# Reading a nanobody interface on nicotinamidase

Nicotinamidase is the enzyme that converts nicotinamide to nicotinic acid, and it is the target here for a 115-residue nanobody.

Target sequence: MSDSPVPAPIPGAGPSPGAGLTPSSTPSSTPSSTPSRPAGRRRALIIVDVQNDFCEGGSLAVAGGAAVAASIADHVEDHAGDYDAVVATADWHVDPGGHFSPSPDFVDSWPVHCVADTSGSAFHPALAPALGSVQAVFRKGEHAAAYSGFEGRSTDAEQATLAAWLEERGVSQVDVVGIATDHCVRATALDARREGLETTVLLDLTAGVARTTTDAALRQLGGAGVRLTGAPRLAD

Starting nanobody: QVQLVESGGGLVQAGGSLRLSCAASGFTFSSYVMAWYRQAPGKEREWVAAIDADGDFTKYADSVKGRFTISRDNAKNTVYLQMNSLKPEDTAVYYCYVLRDRPYWGQGTQVTVSA

Backbone model:
């Protein structure tokens, strides 16, 4: 079958049909000689680790996780037209070594969580209305500790990093949401900044593990030039 | 290889019922949220319902609450949509959906509700 993100063009679609899951769109993204899309800047939403084990009832639950999942779903419904891409990251642990510990320090080691292909690693069902807008999932931590979504890879044949995936699509701006403000969200937003992306964390759409680590994360993000809007969900 | 195959669509009078099925293969079905979407002529595809991996949590679009029920049978790798009290505005192609590494869509099944 001719590849495309769209098998048959949607009536009224632009001149090139979609690609990926069906016939490909014709790329004009060779950046060395042809401007890709400098005018109208491309913007993506990165949904970080909104998975059952990080939400209420999970093995590494963060208070407010389910509410964040629901709020992200609402945000995507209301604002999908503001993004050129929506992606998700996921912890996906097969054998992550010392990342798991029966006596975790909660800095470098953690309880067992997000084990690959279990209900714990599945996206939280309150996020479900947004899942239809997600174009790719970047899994991290199969055989090592991983916190930033930029350590993740797509699981298709390309196994693209998040950075390469965004670059190929001409993305220069990202909004970061998800779980947890002070951990994987922080790490992902810092890496986005290091990649040269204009980066905003929508804190209303994040949940933090603890006040102290969240406050430190917000200072670190601000110092790195990440824009912060709203306030994170915190139990205390 | 992920495959999603819908069935159960057809023509039905307003007020009637249909049950859609989606047979899934090529992944660990019991570990994923499953969803139904629909696309009416001339409209964008819209979310209808979702069910968590264990079947314990369901969510519905406001337009179908109280009329539609999503369910799953993990032993049969099948997700269902029971559609009751059908209205002409429910006329659409209905798609089964799962997000794994990327989106996967079924081929769709047509539901036509005549006045």

The site runs from target D117 through a helical patch around P125 and L131 to a strand carrying V137 and R139, with W92 and T155 in nearby loops. Residues are numbered sequentially along each chain, without an antibody numbering scheme.

All structures and outcomes here are computed, and none is measured. Each trial mutates the current lead, meaning the best design so far, and is compared with it.

## The loops around target D117

Trial 1 makes Y32W/F57Y/R100Y, and the model predicts improved binding. In CDR1, W32 keeps the tyrosine's hydrogen bond to target D117 and adds packing against target W92 and A122. In CDR3, R100 sits near the like charge of target R139, whereas Y100 hydrogen bonds to D117 and, through backbone, to R139. In CDR2, Y57 covers target P125 and A126 as phenylalanine did.

The pose shifts, giving binder T28 a hydrogen bond to D117 while binder S31 and D101 lose theirs to the target backbone. Added packing and relief of repulsion are plausible reasons for the gain, though neither is isolated. All three mutations carry forward.

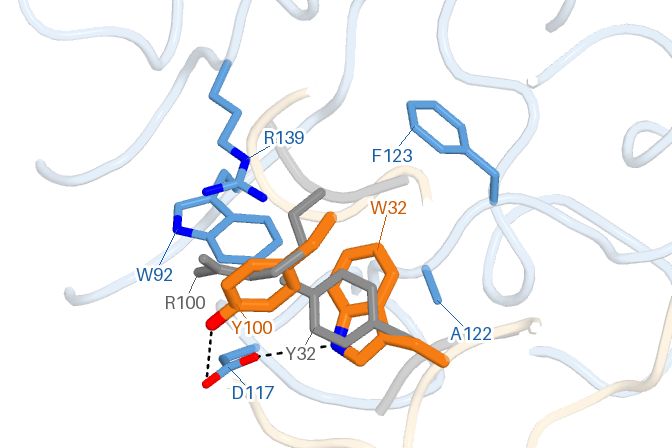
Y32W and R100Y near target W92, D117, A122 and R139, with old side chains gray, new ones orange and target residues blue. Here and below, any dashes link polar atoms that lie close in one sampled model; a bond that most other predictions lack is treated as absent in the text.

In trial 2, the T28P/R102G variant, predicted recognition of the target improves on the current lead. CDR1 position 28 trades its hydrogen bond to target D117 for packing against it. CDR3 position 102 only grazes the target before and after. The contacts explain little, although proline may steady CDR1 and glycine may ease a turn in CDR3. Both mutations stay.

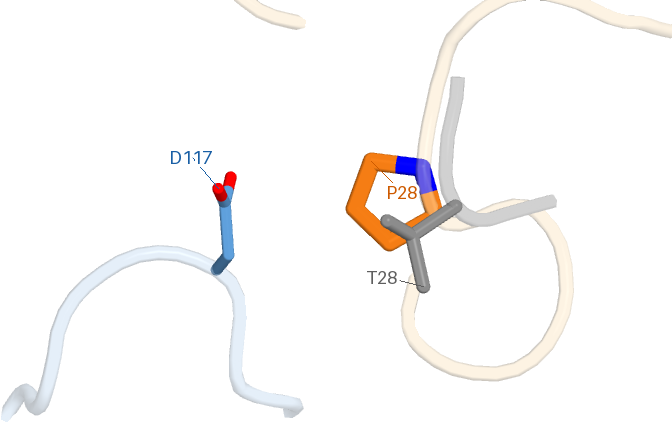
T28P beside target D117.

Trial 3, W32Y/G102S, is expected to leave the nanobody less able to bind. Y32 hydrogen bonds to target D117 but gives up tryptophan's packing on target W92 and A122, while S102 remains peripheral. As the pose shifts, binder P28 and Y100 lose their D117 contacts. The smaller ring may support this corner less well, and the current lead stands.

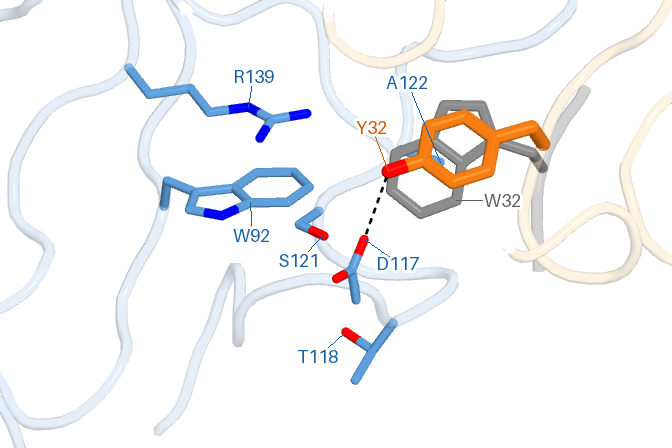
W32Y among target W92, D117, A122 and R139.

## Binder positions 97 and 31

For trial 4, D52V/Y97R, the model predicts greatly impaired binding. In the current lead, CDR2's D52 rests on target P125, and CDR3's Y97 packs against target L131 and G132 while hydrogen bonding to the L131 backbone. The variant cannot be placed reliably, so its contacts are unknown. Arginine's charge may suit this nonpolar patch poorly, but D52V could equally be responsible. Neither is kept.

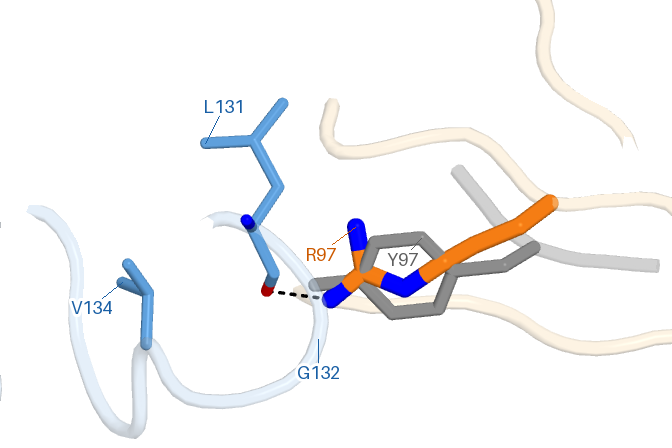
Y97R near target L131, G132 and V134.

With S31A/Y97H in trial 5, modelled recognition is better than the current lead's. In CDR1, A31 packs on target T118 and S119 just as serine did. H97 keeps the packing on target L131 and G132 but loses the backbone hydrogen bond, and the pose shifts. That bond is evidently dispensable, and a compact ring may let the surfaces settle together, though the contacts do not show why. This pair joins the current lead.

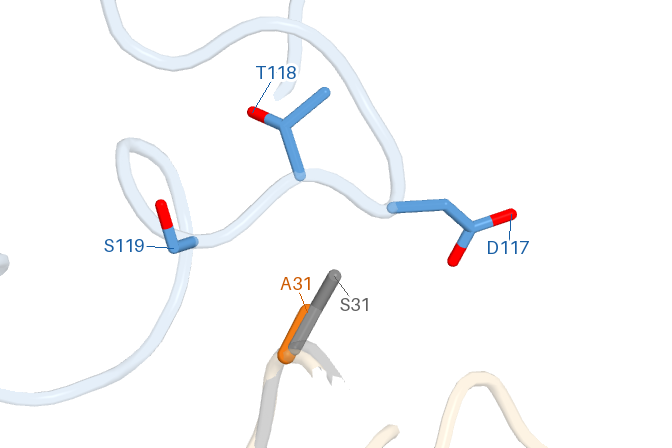
S31A beside target D117, T118 and S119.

Trial 6, A31I/W32Y/H97Y, is predicted to make the nanobody a weaker binder. I31 touches target D117 and T118 in place of T118 and S119, and Y32 only brushes the surface that tryptophan covered. Y97 regains its bond to the target L131 backbone, but in the shifted pose binder Y100 loses its bond to target R139. Poorer CDR1 packing may outweigh the restored bond. The current lead is unchanged.

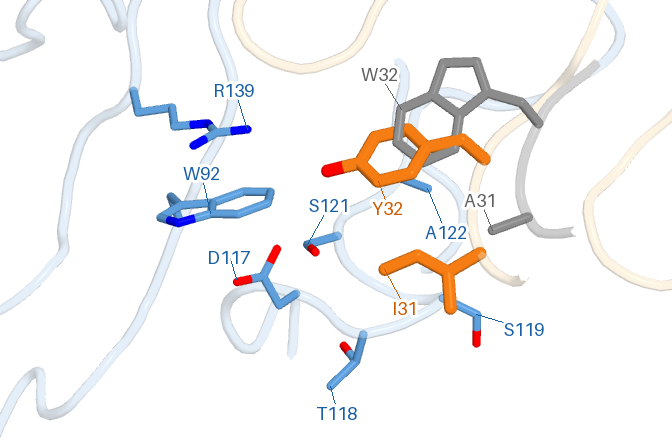
W32Y and A31I near target W92, D117, T118, S119 and A122.

## CDR3 and its surroundings

The model's verdict on trial 7, Y100F/P103D, is much weaker binding. F100 retains the backbone bond to target R139 but lacks the hydroxyl that reaches target D117. In CDR3, P103 packs on target Q135, whereas D103 merely skims target L131, G132 and V134 in a shifted pose. Losing a polar anchor and bringing charge near a nonpolar patch could both hurt, and the pair is discarded.

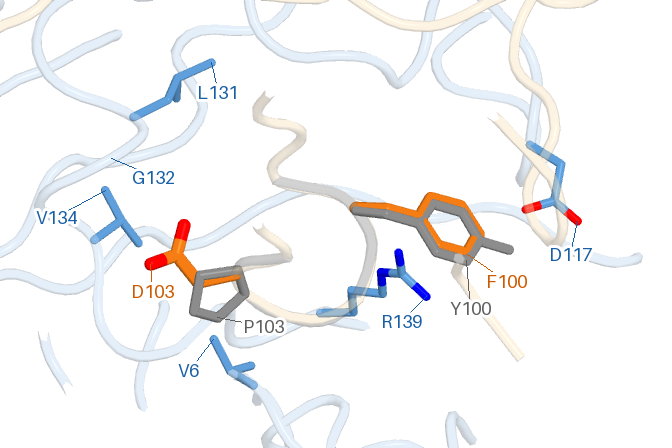
Y100F and P103D near target D117, L131, G132, V134 and R139, with the old binder laid onto the new pose.

In trial 8, A31W/K59E/D101L, predicted recognition is far poorer than in the current lead. Beforehand, binder A31 fits against target T118 and S119, CDR2's K59 barely reaches the target, and CDR3's D101 packs on target T155 with a backbone hydrogen bond. No trustworthy pose emerges for the variant. Tryptophan may crowd position 31, but the cause cannot be separated from the two charge changes. None is retained.

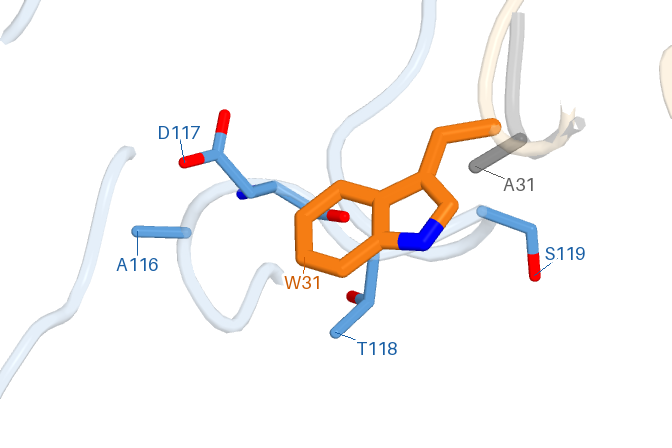
A31W near target D117, T118 and S119, with the variant laid onto the earlier design's pose.

Trial 9, Y100F/D101N/Y104F, is expected to reduce the nanobody's ability to bind. F100 again lacks the bond to target D117. N101 preserves aspartate's contacts with target T155, and CDR3 position 104 goes from grazing target L21 to having no stable contact. The missing Y100 hydroxyl is the likeliest explanation, although it is not tested alone. The current lead stays.

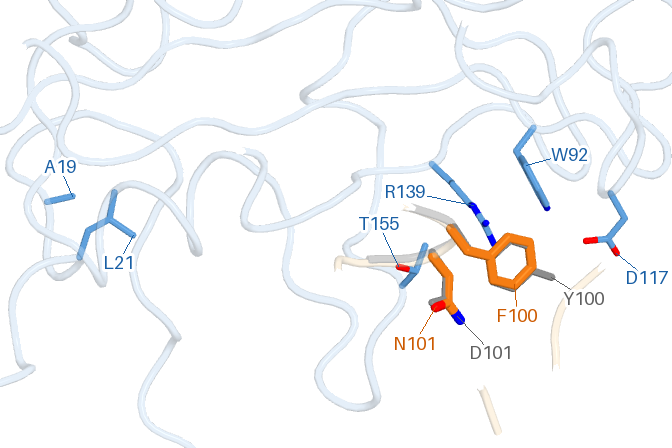
Y100F and D101N near target D117, R139 and T155.

## The CDR1 face

For trial 10, P28V/V33F, the computed result is impaired binding. V28 packs on target D117 as proline does. In CDR1, V33 touches target P125, while F33 also spreads across target F123, H124, A128 and L131. More contact does not bring a better prediction here, perhaps because the ring fits awkwardly or the loop misses proline's rigidity. Both mutations are dropped.

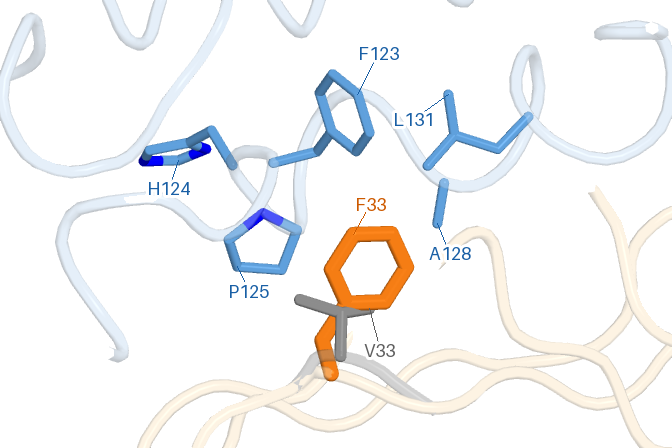
V33F against target F123, H124, P125, A128 and L131.

The W32V/Y100W/G102V variant of trial 11 has much poorer predicted recognition than the current lead. V32 loses the packing on target W92, D117 and A122. W100 keeps the hydrogen bonds to target D117 and R139, and V102 now rests on target D156. The pose shifts, and binder A31 leaves target S119. The space vacated at position 32 is a likely cause, and the variant is set aside.

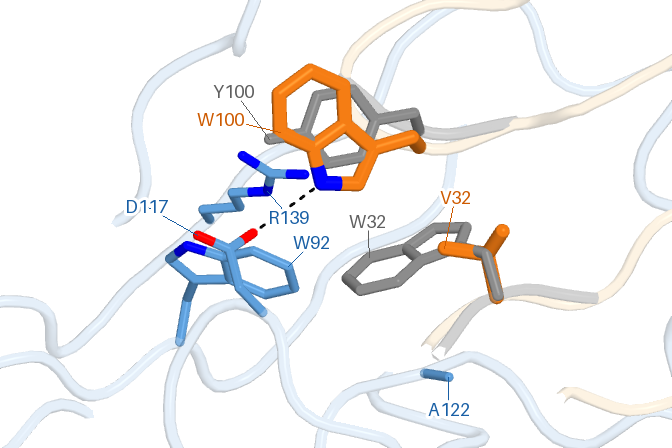
Y100W and W32V near target W92, D117, A122 and R139, with the old binder laid onto the new pose.

## Binder position 28 and the CDR3 contacts

Trial 12, P28T/H97Y, is predicted to leave the nanobody less able to bind. T28 hydrogen bonds to target D117, and Y97 to the target L131 backbone. As the pose shifts, binder W32 swaps packing on D117 for a hydrogen bond, and binder P103 comes off target Q135. The extra bonds apparently fail to compensate for lost packing, so P28 and H97 remain.

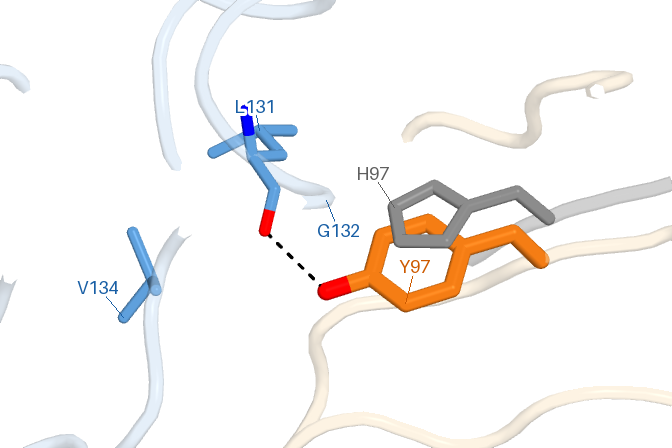
H97Y beside target L131, G132 and V134.

The model's output for trial 13, P28K/D101V, is sharply impaired binding. Despite its opposite charge, K28 makes no lasting contact with target D117, where proline packed. V101 leaves target T155 for A90, W92, A122, F123 and R139. These contacts belong to a different pose, suggesting that the original arrangement is disrupted. Neither mutation carries forward.

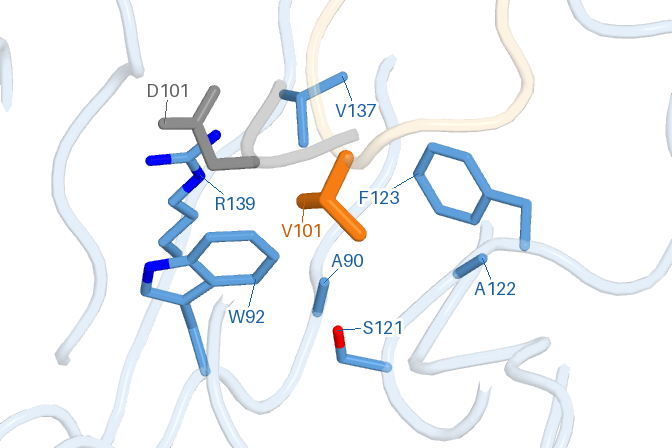
D101V among target A90, W92, A122, F123 and R139, with the old binder laid onto the new pose.

In trial 14, P28R/Y57V/H97L, modelled recognition falls far below the current lead's. R28 packs on target D117 and bonds to its backbone. V57 keeps target P125 but loses A126, and L97 keeps target L131 but loses G132. The pose shifts, and binder Y100 loses its bond to D117. The aliphatic side chains seem to cover the helical patch less well than rings, and the current lead holds.

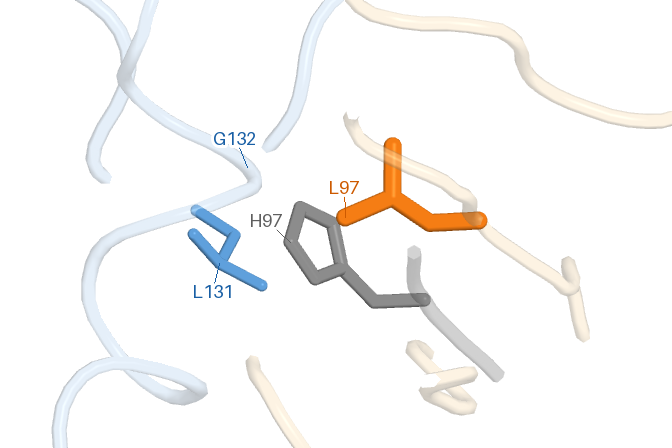
H97L beside target L131 and G132.

## The whole interface

The best design overall comes from trial 5 and carries T28P/S31A/Y32W/F57Y/Y97H/R100Y/R102G. Its modelled interface is confident, and its predicted binding is far better than that of the starting nanobody.

Final nanobody: QVQLVESGGGLVQAGGSLRLSCAASGFPFSAWVMAWYRQAPGKEREWVAAIDADGDYTKYADSVKGRFTISRDNAKNTVYLQMNSLKPEDTAVYYCHVLYDGPYWGQGTQVTVSA

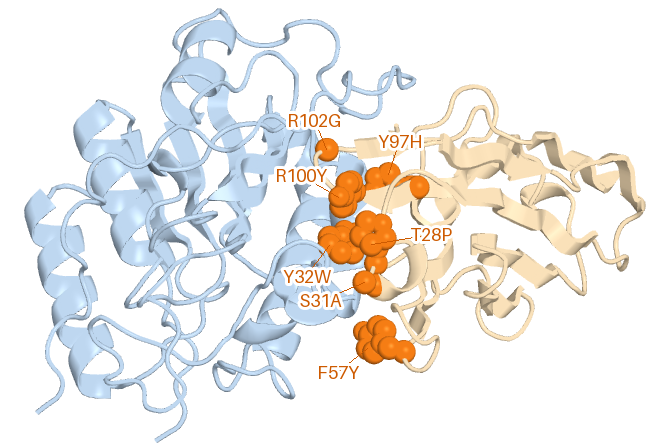
The final complex, with the target pale blue, the binder pale orange and side chains that differ from the start shown as orange spheres.

Because the mutations come in groups, preferences at single positions are inferences. Around target D117, the predictions favor proline at binder position 28, a small residue at 31, tryptophan at 32 to cover target W92 and A122, and tyrosine at 100 to supply a hydrogen bond.

Along the helical patch, they favor valine at binder position 33, an aromatic ring at 57 and histidine at 97. In CDR3, the best design keeps L99 against target F123, L131, V134 and V137, along with D101, G102 and P103. Framework residues Y37 and W47 support the helical contact, though neither they nor L99 are varied.

The predictions argue against shrinking binder position 32, enlarging 31, removing the hydrogen bond donor at 100, or making 101 hydrophobic. They also disfavor positive charge at 28, 97 or 100. On this surface, added hydrogen bonds or contacts seem worth little if they disturb the packing already in place.